Student: The target is the type VI secretion system amidase effector Tae: MRVNFDTLYSNYPSSDPSHPNYLSQRDLFTEIGWESFIGNPNYHNTCAIRVSIAFVKSGINIVPSSHRIQKGPYAGKGIEVNMRRLATLMKRTSYLGEPDPYTPATARNGIGARNGVVAFNNIPGYTGGGHIDLVRGGSEATQCASACYYNSETIWFWPLQASRGS

The starting minibinder is: QDIAADYSAEEIKELHEFIQELESGSLDSTVTPAEIEALKQLLKDAYNAYIKRGGKKLDFIKF

Where do they meet?

Tutor: The binder's opening loop follows the target's Ser66–Arg68 strand. Its first helix covers Val63, Pro64 and Arg92, and the next loop and second helix meet Arg84, Arg85 and Thr88. Residues we discuss from 63 upward are the target's, and those up to 42 are the binder's. Every structure, gain, loss and tie here is computed, not measured.

Student: What about I3N with E21R? Ile3 lies along the strand, and Glu21 forms a salt bridge with Arg92.

Tutor: The variant scores far below the start, with no reliable pose. Arg21 may repel Arg92, though losing Ile3 could also matter.

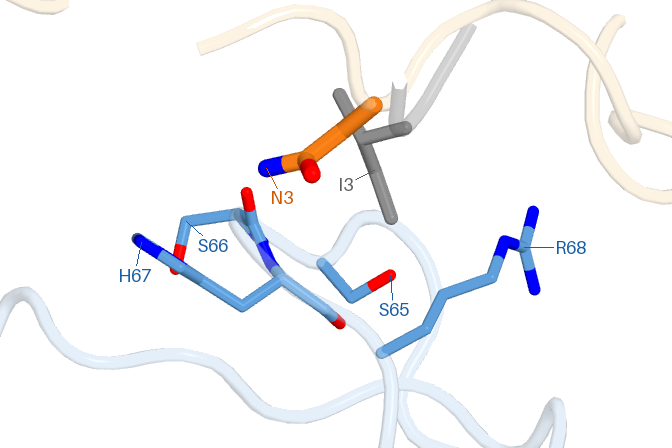
I3N overlaid on the earlier pose near target Ser66, His67 and Arg68, with the old side chain gray, the new orange and the target's residues blue. Only one of the repeated predictions is pictured each time, with dashes for its possible hydrogen bonds; the description keeps to bonds found in a majority of the models.

Student: And D28M with L42I? Asp28's backbone hydrogen-bonds to Lys91, while Leu42 grazes Pro64 and Ser65.

Tutor: The prediction hardly moves. Met28 keeps the bond, which needs no particular side chain, and Ile42 remains peripheral. Neither is kept.

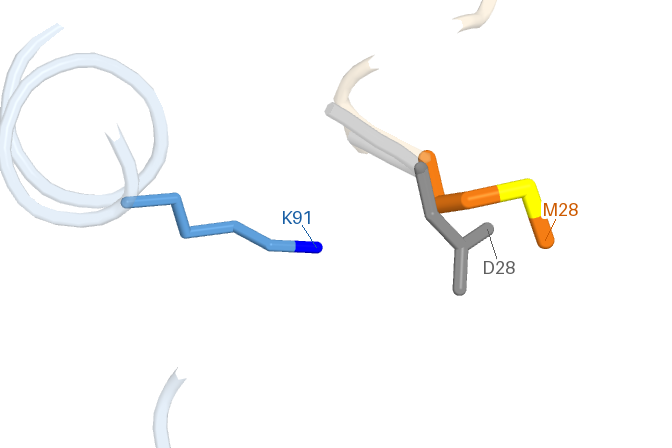
D28M beside target Lys91.

Student: Q1D with E11Y? Gln1 touches His67, Arg68 and Gln70, and Glu11 rests on Val63.

Tutor: It ties with the start, which stays. Asp1 lets go and Ile3 loses its packing, but Tyr11 keeps Val63 and bonds to Ser65's backbone, perhaps compensating.

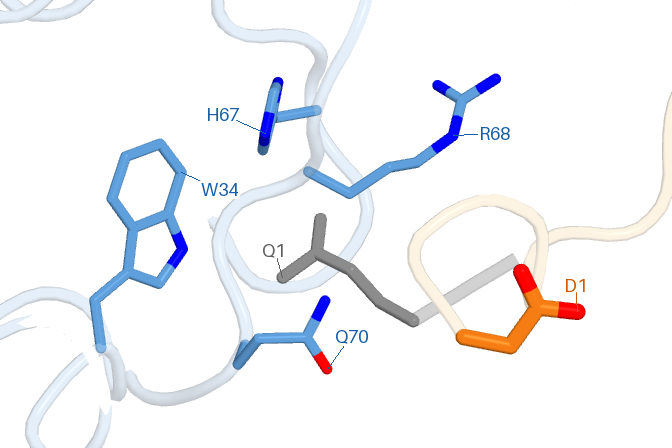
Q1D near target His67, Arg68 and Gln70.

Student: How about I3Q and E11W, replacing Ile3 on the strand and Glu11 on Val63?

Tutor: Again about level, so neither is adopted. Trp11 still covers Val63, while Gln3 only brushes the target, suggesting that Ile3's grip is replaceable.

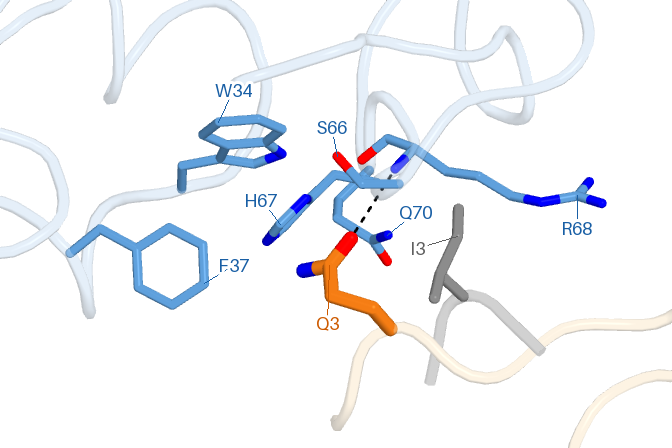
I3Q near target Arg68 and Gln70, with the old binder overlaid on the new pose.

Student: L27V with E35P? Leu27 lies against Thr88, Lys91 and Arg92, and Glu35 pairs with Arg84.

Tutor: This is predicted to impair binding severely, and no dependable pose emerges. Proline removes the charge and may distort the second helix, while valine has less reach than leucine.

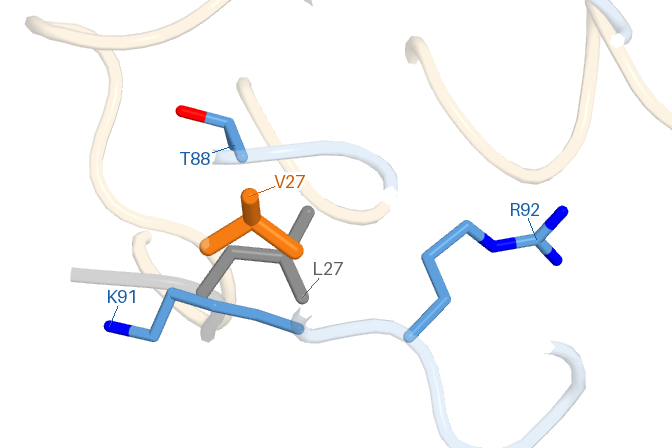
L27V overlaid on the earlier pose by target Thr88, Lys91 and Arg92.

Student: D6Q with E21R? Asp6 skims Arg68, and Glu21 pairs with Arg92.

Tutor: It comes out far behind in the prediction, without a settled pose. Both variants carrying Arg21 fare alike, which supports repulsion from Arg92 without isolating it.

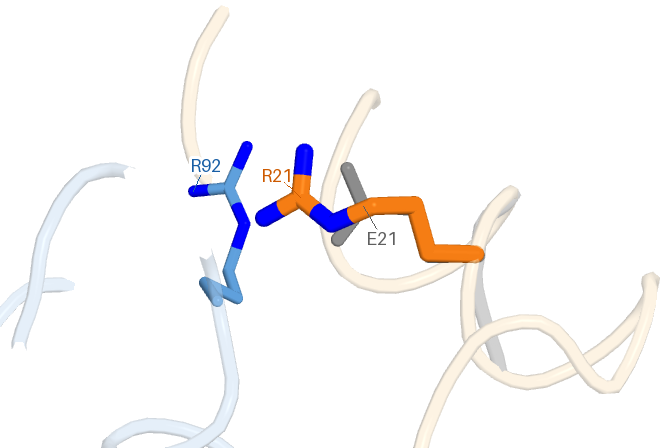
E21R overlaid on the earlier pose beside target Arg92.

Student: What of E17D and L22E? Glu17 also bridges to Arg92, and Leu22 just reaches Thr88.

Tutor: The modelled interaction gets weaker. Asp17 loses the salt bridge, probably because it is shorter, and Glu22 gains no contact in return.

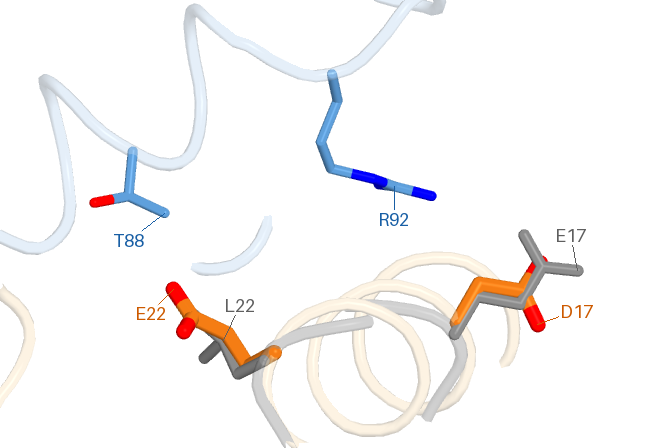
E17D and L22E with target Thr88 and Arg92.

Student: A4D with V31L? Ala4 has no stable partner, and Val31 sits against Arg84, Arg85 and Thr88.

Tutor: This scores above the start and becomes the best design so far. Leu31 meets the same residues and may fill the space between them better, while Asp4 brings a negative charge near Arg68. Either could contribute.

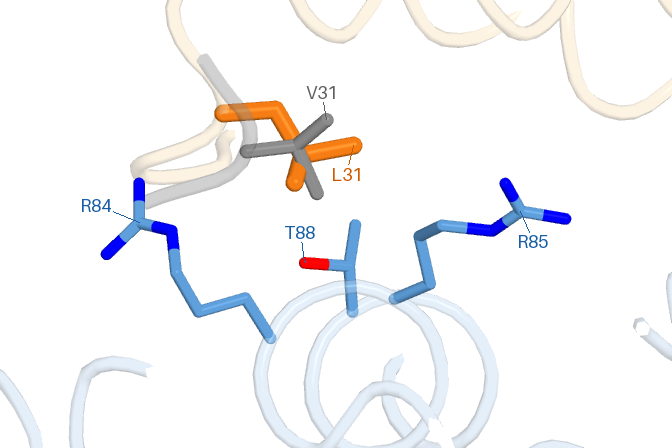
V31L among target Arg84, Arg85 and Thr88.

Student: From there, T30I and L42Q? Thr30 touches Trp156 and bonds through its backbone to Arg84, while Leu42 grazes Pro64 and Ser65.

Tutor: The modelled interaction gets stronger, and both changes carry forward. Ile30 keeps those contacts and adds packing against Arg84 and Asn121. Gln42's amide hydrogen-bonds to Arg85 and Ser65's backbone, which leucine's side chain cannot do. Both gains plausibly help.

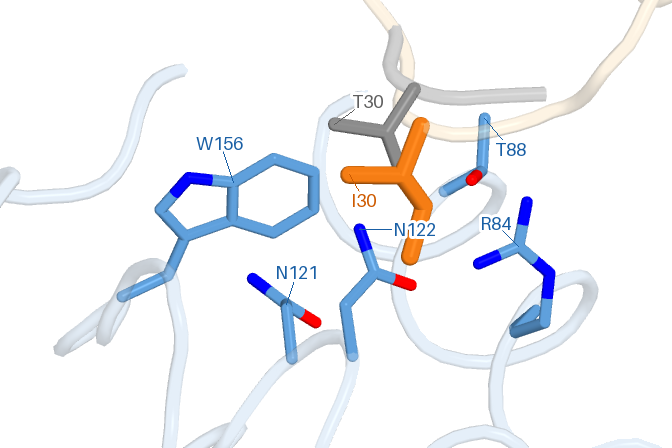
T30I near target Arg84, Asn121 and Trp156.

Student: D4A with L31F? Asp4 currently has no lasting contact, and Leu31 lies among Arg84, Arg85 and Thr88.

Tutor: That scores far below the best design so far. Ala4 makes no stable contact either, and Phe31 loses Arg84. The rigid ring probably fits poorly where leucine sits.

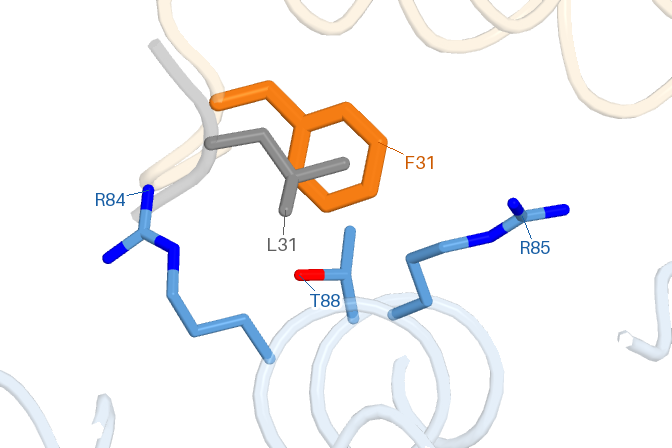
L31F among target Arg84, Arg85 and Thr88.

Student: L15M with I30V? Leu15 rests on Pro64, and Ile30 on Arg84, Asn121 and Trp156.

Tutor: Predicted binding is essentially unchanged, so neither is kept. Met15 also reaches Val63, while Glu11 and Glu14 lose salt bridges. Val30 preserves isoleucine's contacts, so either branched nonpolar residue seems to suit this patch.

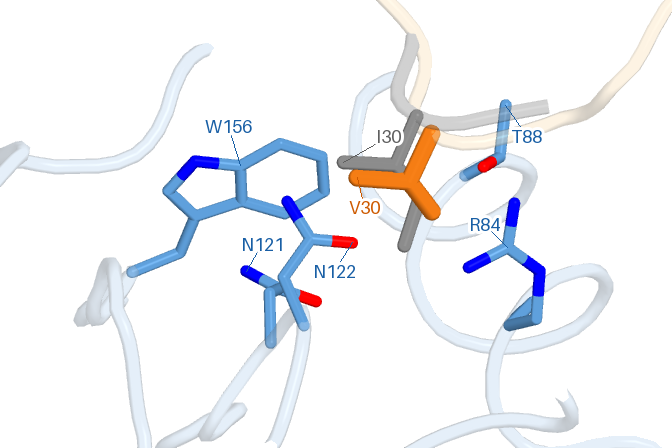
I30V near target Arg84, Asn121 and Trp156.

Student: And E17W with L31T? Glu17 pairs with Arg92, and Leu31 contacts Arg84, Arg85 and Thr88.

Tutor: The pair is expected to hurt greatly, and the binder cannot be placed with confidence. Tryptophan cannot form the salt bridge, and threonine is smaller and more polar than leucine, so either may be responsible.

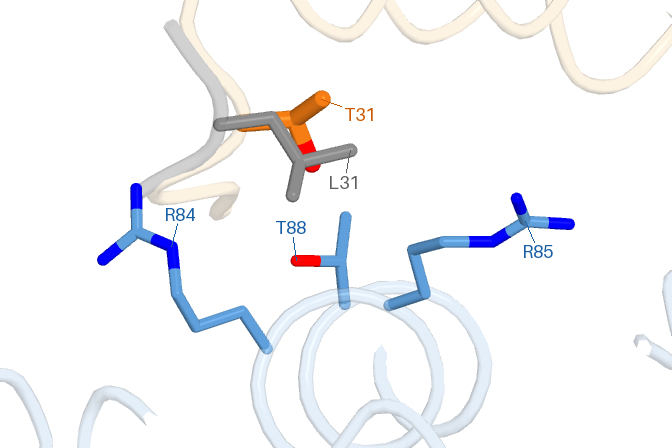
L31T overlaid on the earlier pose by target Arg84, Arg85 and Thr88.

Student: E14V with Q42L? Glu14 touches Val63 and pairs with Arg92, while Gln42 bonds to Ser65 and Arg85.

Tutor: It falls behind in the prediction. Val14 keeps Val63, but the salt bridge goes, as do Gln42's hydrogen bonds. Those polar links are the likely cost.

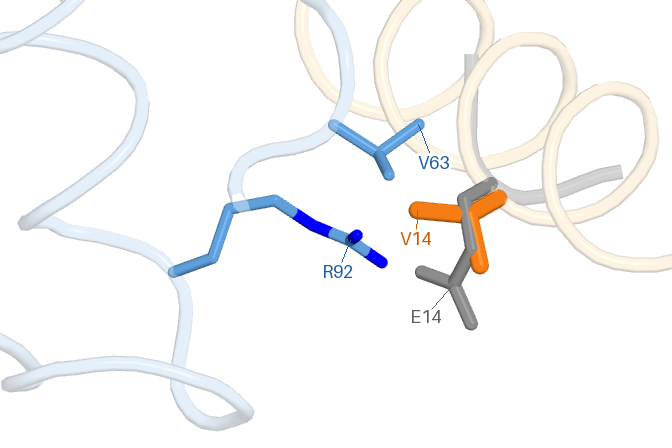
E14V with target Val63 and Arg92.

Student: I3F with Y7K? Ile3 lies on Ser66 and His67, and Tyr7 bonds to Ser65's backbone.

Tutor: The modelled interaction gets much weaker, leaving no trustworthy pose. Lysine adds positive charge near an arginine-rich surface and may forfeit tyrosine's bond, though Phe3's share is unknown.

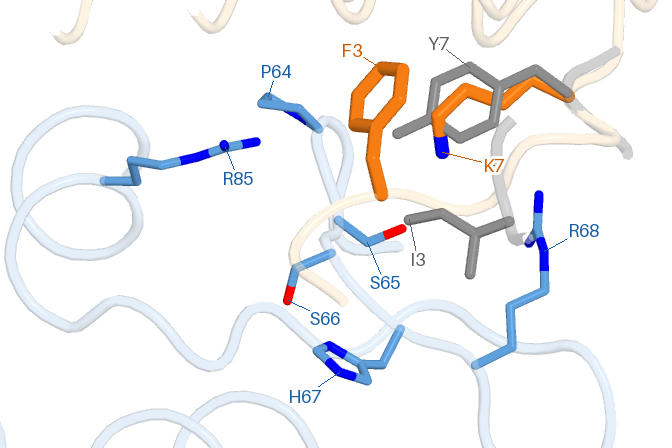
I3F and Y7K overlaid on the earlier pose near target Ser65, Ser66, His67 and Arg68.

Student: What about I30D with L31F? Ile30 covers Arg84, Asn121 and Trp156, beside Leu31 on Arg84, Arg85 and Thr88.

Tutor: The prediction puts it far behind. Asp30 gains a salt bridge to Arg84 but leaves Asn121 and Trp156, and Phe31 again loses Arg84. The charge pair apparently cannot make up for the disturbed packing.

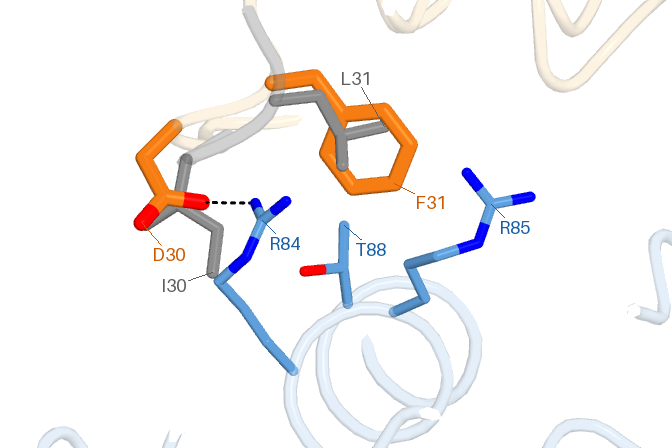
I30D and L31F by target Arg84, Arg85 and Thr88, with the old binder overlaid on the new pose.

Student: A5T with D6N? Ala5 has no regular partner, and Asp6 only skims Arg68.

Tutor: Together they are predicted to improve binding, giving a new best design so far. Thr5 stays free, but Asn6's backbone bonds to Arg68. Asp4 now forms a salt bridge with Arg68 and a backbone bond with Ser66, so the loop may settle more snugly against the strand.

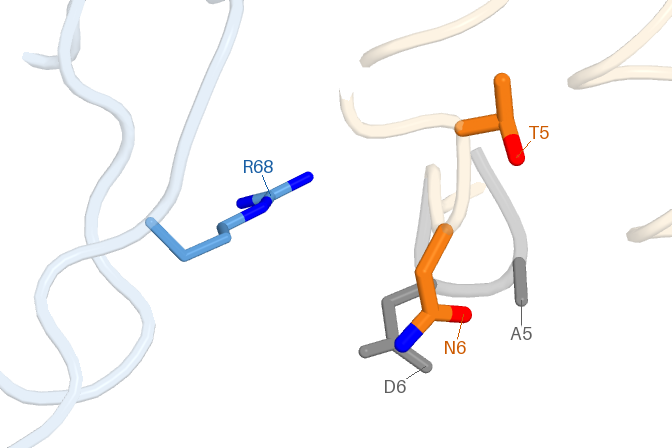
D6N and A5T near target Arg68.

Student: E21D with L31H? Glu21 bridges to Arg92, and Leu31 still meets Arg84, Arg85 and Thr88.

Tutor: A large loss is predicted, with no credible pose. Aspartate keeps the charge but may fall short of Arg92, and histidine puts a polar ring where an aliphatic chain seems preferred.

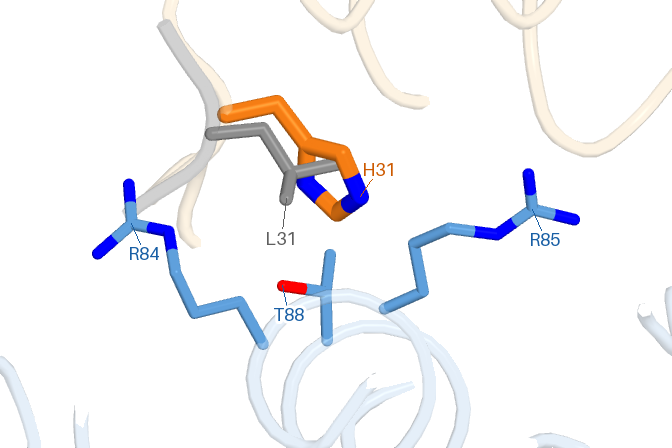
L31H overlaid on the earlier pose by target Arg84, Arg85 and Thr88.

Student: D4K with I30D? Asp4 engages Ser66, His67 and Arg68, and Ile30 covers Arg84, Asn121 and Trp156.

Tutor: This scores below the best design so far. Lys4 loses hold of the strand, plausibly repelled by Arg68, and Asp30 again trades its packing for a salt bridge to Arg84.

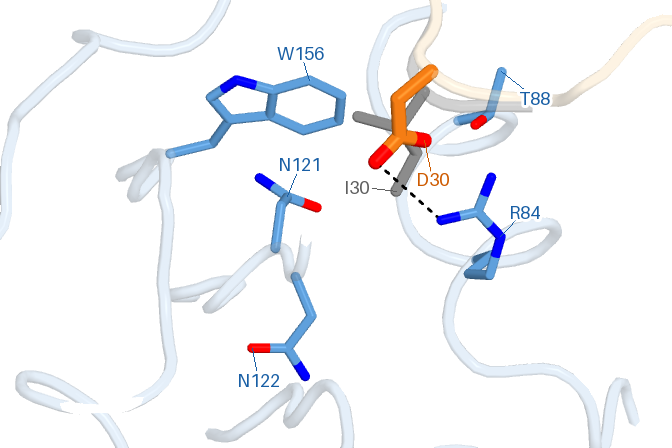
I30D near target Arg84, Asn121 and Trp156.

Student: I3Y with L22I? Ile3 rests on Ser66, and Leu22 grazes Thr88.

Tutor: It scores about the same and is not adopted. Tyr3 adds Arg85 and Ile22 settles against Thr88. The contacts do not explain why that brings no gain.

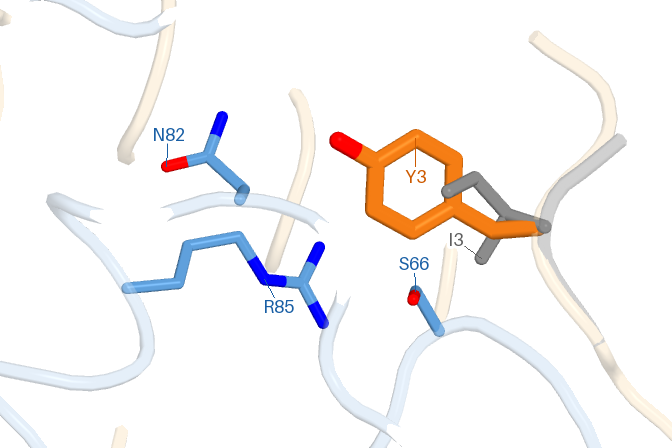
I3Y near target Ser66 and Arg85.

Student: Which design is best overall?

Tutor: The one carrying A4D, A5T, D6N, T30I, V31L and L42Q. It comes out far ahead of the start in the prediction, with a confidently modelled interface. Its sequence is: QDIDTNYSAEEIKELHEFIQELESGSLDSILTPAEIEALKQQLKDAYNAYIKRGGKKLDFIKF

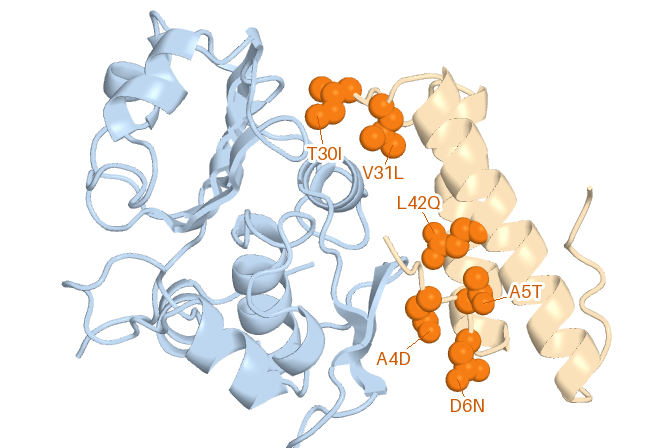
The whole final complex, with the target pale blue, the binder pale orange and side chains that differ from the start as orange spheres.

Student: So what does this target want from a binder?

Tutor: The predictions favor acidic side chains facing its arginines: Asp4 and Glu11 at Arg68, Glu35 at Arg84, and the long glutamates at 14, 17 and 21 around Arg92. They also favor well-sized nonpolar residues, with leucine at 31 against Arg84, Arg85 and Thr88, and isoleucine or valine at 30 by Trp156. Leu15 and Phe18 cover Pro64, though Phe18 is never varied, and Leu27 lies on Lys91 and Arg92. Tyr7 and Gln42 supply hydrogen bonds to Ser65's backbone.

Since the changes come in pairs, single-residue preferences remain inferences. Still, the predictions argue against positive charge at 4, 7 or 21, shorter acids facing Arg92, aspartate at 30, rings or polar groups at 31, and proline at 35 in the second helix.